Scientist: The target is an exonuclease, or possibly one domain of it: MTREEWLNERKKGIGGSDASAIVGENPYKDNIKLWEEKTGRREAEDISNKPYVKYGTNMEPVLRESFKIKHPEFEVLHEENTIIKHPVYPFLFASLDGILVNKETGEKGILEIKTSEILRSMQKEKWKDSIPPNYYCQILHYLNVTGFSFVKLFAELNYDENYQATKTYTIEKKDVEEDIRYLEKKEIEFWKYVEDDKMPPLILPNL

The starting design is a 77-residue minibinder: MLKETVEYPPANAAVLLDALYSGLKESASSGGKGKLTASEIVSLIREFYLKNADEDDLINKEELKEYIRKASEKKKQ

A model of the two together, with the target as the first chain:
């Protein structure tokens, strides 16, 4: 599908990047702003031309290939502008940076690719031994929609001007099933407010 | 040649991806100390991109390849 068609389809449901706003884990958007966007009261900001977004978009295929080389145990599948819908709740959808197949076991997982500019010590801490909460919500959403067993988050972490690192973070679905159920419940409740054209209660962001 | 025309992914992505593959291939054929890892090439691509992408976010393919080749030669020494 085209980029424009892909953007229009995302207005018709909840994508991975929406998940954190629904549960108050998005530092930039609360659940009311998201509801306004989904009901047509607010235009979603088009950030595709911002330099850091362009960089991430252009580097994604490079990082996907770098992941393949670093992790030869996986087959990596990817198609641009695709949407996977939840089999029971089709308004929950995912667009993946890759599908992983373990060559030995056949087990299916998700590849998520992130580029992050690490300018402050607080950002360093969020990435030290775990992933930032907003990206955690995105990963839970993808695990729910796909039913796959795990996620590999492959992050290019750009510290100072001359220092970068790539890290692979792993989340197993079996270890986060309660969090998945909680997120799904909140997403279903949120979508009902959208369908009813009724403003939800504000959930204050957790910073 | 067909891989140089970008329909999907975005316009620069094909140039960057080609630079990764050619860098791996060429540095491997020089052997030993000149060999670059994928991570090293990704770092070189990032450096080149940030310094050289024009106002339309376009990268000169041959200049990027030469940048990577020179880094392999310098590492070899």
């Amino acid at each position: 599908m085209t980029r424009e068609e892909w953007l229009n389809e995302r207005k018709k449901g909840i994508g991975g990047s929406d998940a954190s706003a629904i549960v108050g884990e998005n530092p930039y958007k609360d659940n009311i702003k998201l509801w306004e966007e989904k009901t047509g009261r607010r235009e979603a900001e088009d950030i595709s031309n911002k330099p850091y977004v362009k960089y991430g978009t252009n580097m994604e295929p490079v990082l996907r290939e770098s992941f393949k080389i670093k992790h030869p145990e996986f087959e990596v599948l990817h198609e641009e502008n695709t949407i996977i819908k939840h089999p029971v709740y089709p308004f929950l959808f995912a667009s993946l940076d890759g599908i992983l197949v373990n060559k030995e076991t056949g087990e299916k997982g998700i590849l998520e690719i992130k580029t992050s500019e690490i300018l402050r010590s607080m950002q360093k801490e969020k990435w030290k031994d775990s992933i930032p909460p907003n990206y955690y919500c995105q990963i839970l959403h993808y695990l729910n929609v796909t039913g796959f067993s795990f996620v590999k988050l492959f992050a290019e972490l750009n510290y100072d001007e001359n220092y970068q690192a790539t890290k692979t973070y792993t989340i197993e679905k079996k270890d986060v099933e309660e969090d998945i159920r909680y997120l799904e419940k909140k997403e279903i409740e949120f979508w009902k407010y959208v369908e009813d054209d009724k403003m939800p209660p504000l959930i204050l962001p957790n910073l | 040649m067909l891989k140089e025309t970008v329909e999907y992914p975005p316009a620069n992505a094909a140039v960057l991806l080609d630079a990764l593959y050619s860098g791996l291939k060429e540095s491997a054929s020089s052997g030993g100390k000149g060999k670059l890892t994928a991570s090293e090439i990704v770092s070189l691509i990032r450096e080149f991109y940030l310094k050289n992408a024009d106002e339309d976010d376009l990268i000169n393919k041959e200049e990027l390849k030469e940048y990577i080749r020179k880094a392999s030669e310098k590492k070899k020494q």

How does it sit on the target?

Colleague: Every structure and effect on binding here is a computed prediction, and none is measured. The binder's first helix lays Ala13, Leu16, Leu17, Leu20 and Tyr21 along the target's helical stretch from Asn58 to Glu65. From its second helix, Ile45 meets target Met59, Arg46 forms a salt bridge with target Glu117, and Tyr49 hydrogen-bonds to target Asn58. Binder loops add further contacts.

Scientist: What does L17M do in the first round?

Colleague: Predicted affinity falls. Binder Leu17 rests against target Glu65, whereas the methionine variant cannot be placed reliably. Branched leucine may fit here better than a more flexible chain.

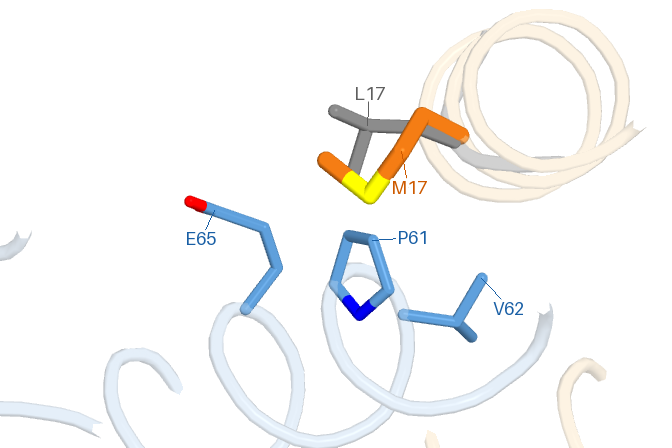
L17M beside target Pro61, Val62 and Glu65, with the old side chain gray, the new one orange and target residues blue. Only one of the repeated predictions is pictured each time, with dashes for its possible hydrogen bonds; the description keeps to bonds found in a majority of the models.

Scientist: And A13P, in the same helix?

Colleague: Predicted affinity is about the same, so alanine stays. Proline keeps its contacts with target Asn58 and Pro61, but the binder shifts, and its Pro10 and Tyr49 lose their packing against target Thr57 and Asn58, respectively.

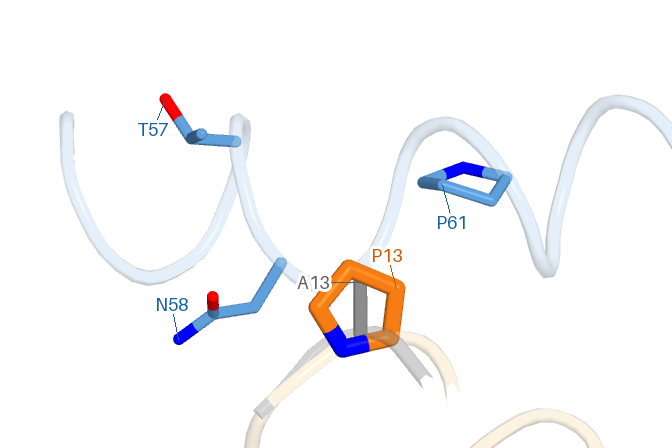
A13P with target Thr57, Asn58 and Pro61.

Scientist: What about A13W together with R46S?

Colleague: That is a poorer predicted binder, with no dependable placement. Tryptophan may crowd target Asn58 and Pro61, while serine cannot reproduce the salt bridge to target Glu117. This round doesn't separate the two.

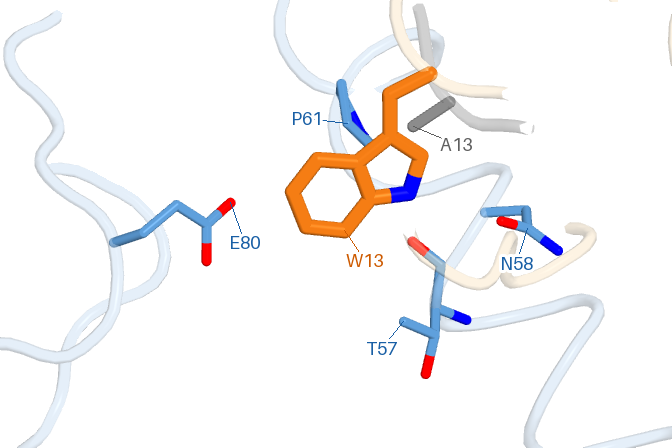
A13W overlaid on the earlier pose, with target Thr57, Asn58, Pro61 and Glu80.

Scientist: How does R46I fare alone?

Colleague: It is predicted to bind worse, and its position becomes uncertain. Besides pairing with target Glu117, the arginine lies against target Tyr55, Asn158 and Gln164 and hydrogen-bonds to Asn158. Isoleucine probably lacks the reach and charge this site favors.

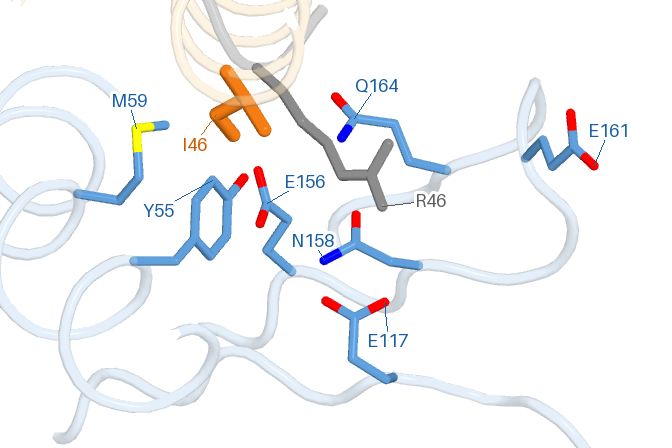
R46I overlaid on the earlier pose, with target residues including Tyr55, Glu117, Asn158 and Gln164.

Scientist: And L16K with Y49W?

Colleague: Predicted affinity is lower, and no reliable arrangement emerges. Both original residues touch target Asn58, and the tyrosine also meets target Tyr55. Lysine brings charge to a packing position and tryptophan lacks tyrosine's hydroxyl, so either could be responsible.

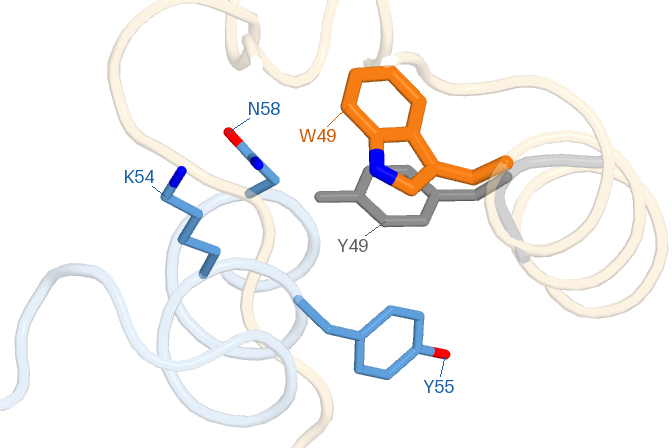
Y49W overlaid on the earlier pose, with target Lys54, Tyr55 and Asn58.

Scientist: What happens with L17W?

Colleague: It is expected to reduce affinity. As with methionine, the binder has no trustworthy placement, suggesting that leucine's shape beside target Glu65 matters more than hydrophobicity alone.

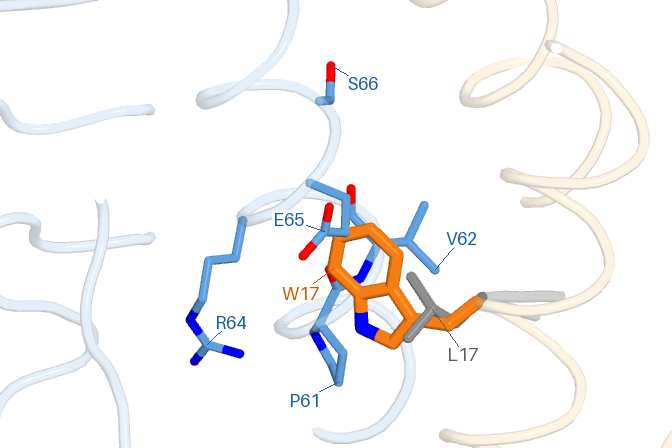
L17W overlaid on the earlier pose, with target residues including Pro61, Val62 and Glu65.

Scientist: And L20V, a turn further along?

Colleague: Predicted affinity hardly changes, and leucine is kept. Binder Leu20 touches target Val62, but the variant sits differently, its valine just grazing target Leu204 and Leu207. That says little about how valine suits the original site.

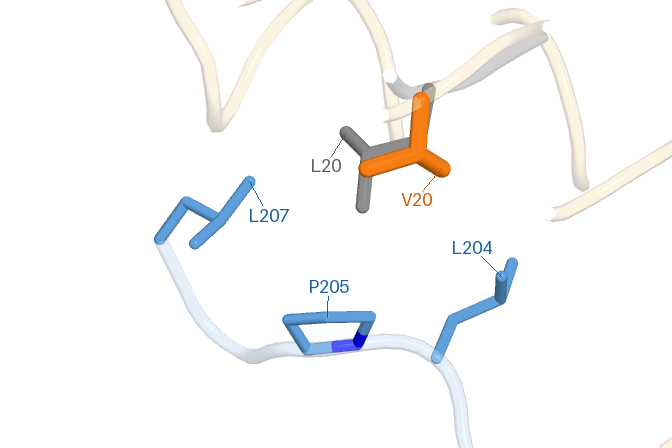
L20V with target Leu204, Pro205 and Leu207, the old binder overlaid on the new pose.

Scientist: What does A13Y do?

Colleague: Predicted affinity falls, and the placement is unreliable. With proline tolerated and both aromatic variants faring worse, space beside target Asn58 and Pro61 seems limited.

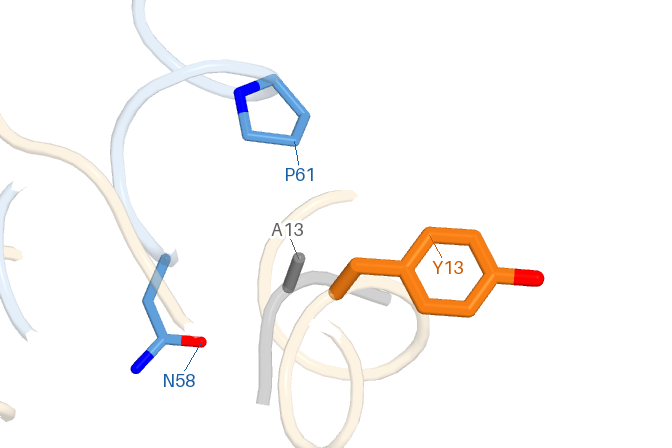
A13Y overlaid on the earlier pose, with target Asn58 and Pro61.

Scientist: How about Y21R with S39D, one on each helix?

Colleague: Predicted affinity is much higher, and this becomes the current lead. Binder Arg21 still lies against target Glu65, with a salt bridge replacing tyrosine's hydrogen bond. Where binder Ser39 only brushes target Thr166, Asp39 packs and forms a salt bridge with target Lys70. The backbone of binder Ala13 also gains a hydrogen bond to target Asn58. Complementary charges plausibly explain the gain, though neither substitution is tested alone.

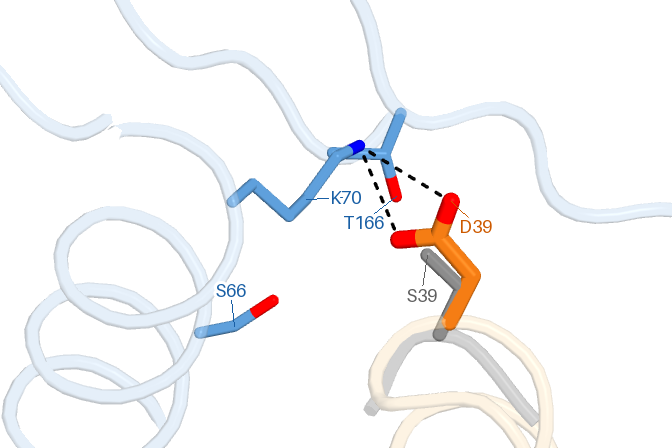
S39D with target Ser66, Lys70 and Thr166.

Scientist: On that lead, what does the loop substitution E55L do?

Colleague: It makes a poorer predicted binder, which sits differently. Neither side chain holds a steady contact with the target, so the contacts don't explain the loss.

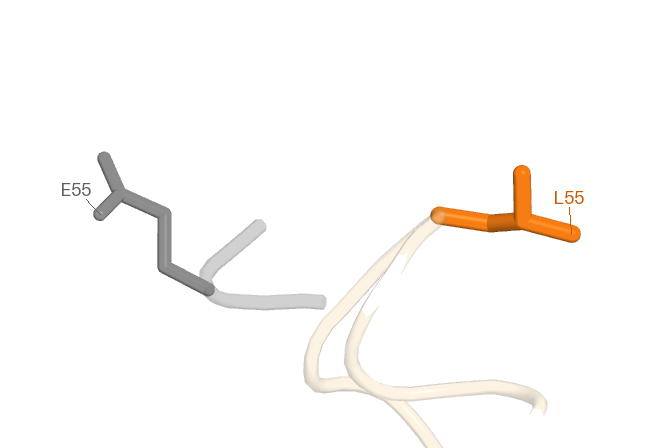
E55L, the old binder overlaid on the new pose, with no target residue near enough to draw.

Scientist: And E47K in the second helix?

Colleague: Predicted affinity is essentially level. Lysine reaches target Glu161 and Asn162, where glutamate has no lasting contact, but this brings no evident benefit and isn't carried forward.

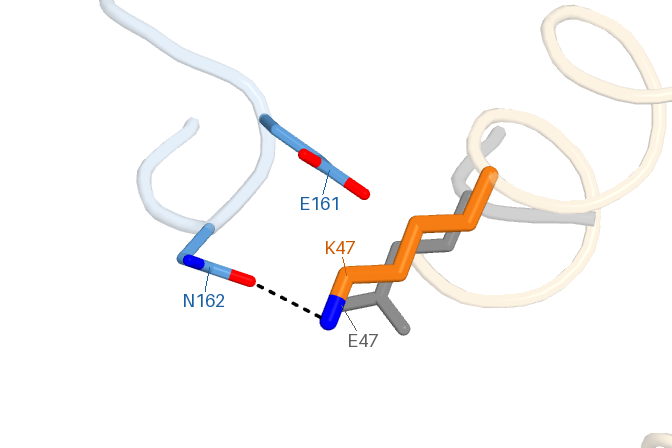
E47K with target Glu161 and Asn162.

Scientist: What about L50F, also in that helix?

Colleague: Predicted affinity rises, and the substitution joins the current lead. Leucine has no consistent partner, while phenylalanine lies against target Tyr52 and Tyr55, probably benefiting from aromatic packing. Binder Leu17 also gains contact with target Val62, although binder Arg21 loses its packing against target Glu65.

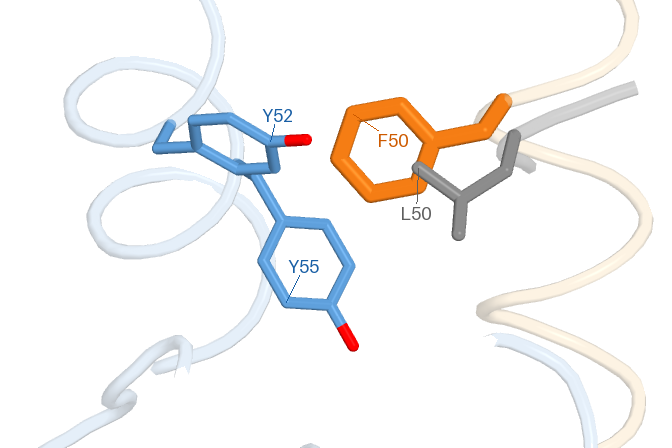
L50F with target Tyr52 and Tyr55.

Scientist: What comes of P9A with D56S, both in loops?

Colleague: The pair is predicted to bind worse. Binder Pro9 lightly touches target Glu80, and binder Asp56 forms a salt bridge with target Lys54; neither replacement keeps a steady contact. The binder shifts, losing Tyr8's contact with target Glu80, along with Ala13's hydrogen bond and Tyr49's packing at target Asn58. The lost charge pair or a looser loop could be the cause.

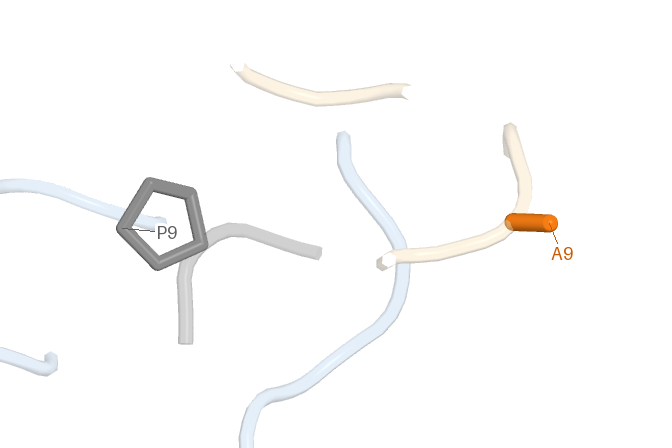
P9A, the old binder overlaid on the new pose, with no target residue near enough to draw.

Scientist: And D57G?

Colleague: Predicted affinity is lower. In the current lead, binder Asp57 has no stable target contact, and glycine only skims target Lys54 and Asn58. The backbone of binder Glu55 gains a hydrogen bond to that lysine, but binder Tyr8 and Tyr49 lose their packing against target Glu80 and Asn58. Glycine may act indirectly by loosening the loop.

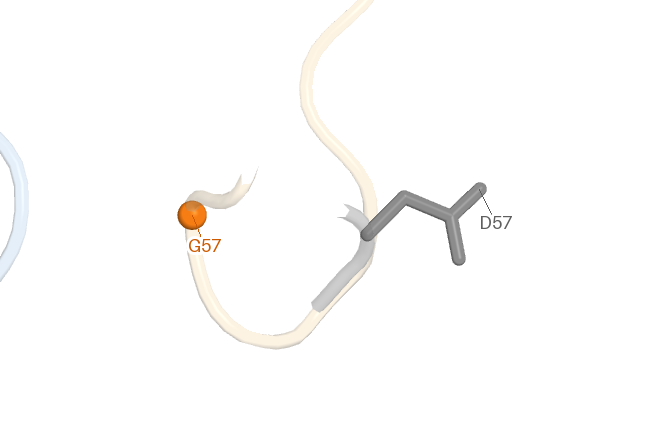
D57G, the old binder overlaid on the new pose, with no target residue near enough to draw.

Scientist: How does N12E, in the first helix, turn out?

Colleague: Predicted affinity falls sharply, and the binder cannot be positioned with confidence. Its Asn12 makes only glancing contact with target Asn58, too little to explain so large a loss.

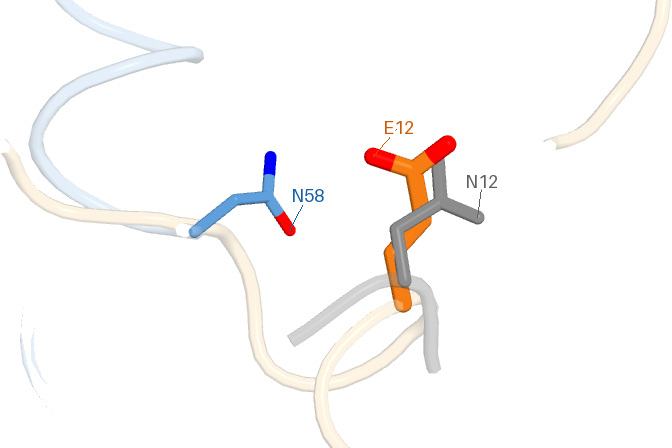
N12E overlaid on the earlier pose, with target Asn58.

Scientist: And M1E with F50S?

Colleague: That is a far poorer predicted binder, and it sits differently. Serine loses the contacts with target Tyr52 and Tyr55. The binder's first residue trades faint contacts with target Lys11, Ser17 and Asp18 for faint ones with Tyr136 and Asp179. Losing the ring is a plausible cause, but it isn't isolated here.

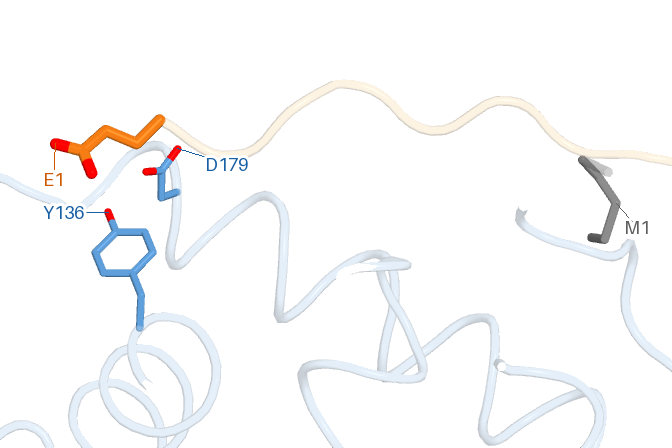
M1E with target Tyr136 and Asp179, the old binder overlaid on the new pose.

Scientist: What does L20F do?

Colleague: It is predicted to bind better and is kept. In the current lead, leucine touches target Val62 and Glu65; phenylalanine extends to Ser66 and Ile69 too, probably covering that helical surface more fully. Binder Leu16 and Val42 gain contacts with target Met59 and Glu156, respectively, while binder Ala13 loses its backbone hydrogen bond to target Asn58.

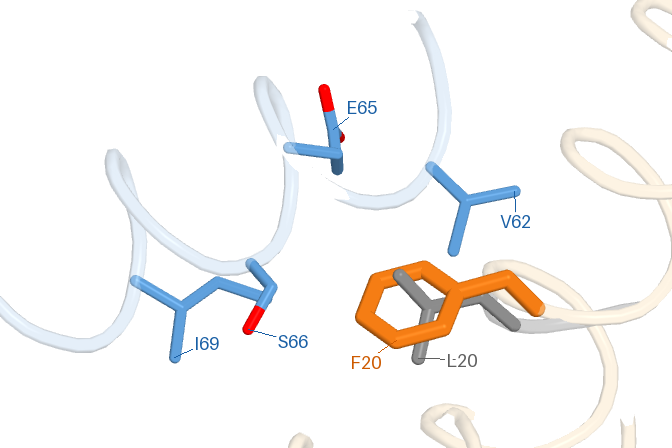
L20F with target Val62, Glu65, Ser66 and Ile69.

Scientist: Which design is best overall?

Colleague: The one carrying L20F, Y21R, S39D and L50F, with a confidently modelled interface and far higher predicted affinity than the start: MLKETVEYPPANAAVLLDAFRSGLKESASSGGKGKLTADEIVSLIREFYFKNADEDDLINKEELKEYIRKASEKKKQ

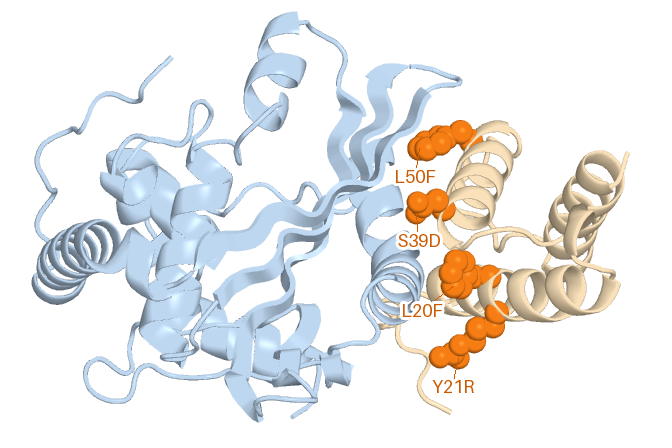
The final complex, with the target pale blue, the binder pale orange and side chains that differ from the start as orange spheres.

Scientist: So what does this target want from a binder?

Colleague: The predictions favor two helices combining packing with complementary charges. Binder Phe20 covers target Val62 and Ile69, binder Phe50 meets target Tyr52 and Tyr55, and binder Leu16, Ile45 and Tyr49 gather around target Asn58 and Met59. Binder Arg21, Asp39 and Arg46 pair with target Glu65, Lys70 and Glu117, respectively.

On the binder, they also favor a compact residue at 13 and leucine at 17. They disfavor large aromatics at either position, removing the arginine at 46, and glutamate at 12. The loop from Glu55 to Asp57 appears best left intact, even where its side chains have no steady hold on the target.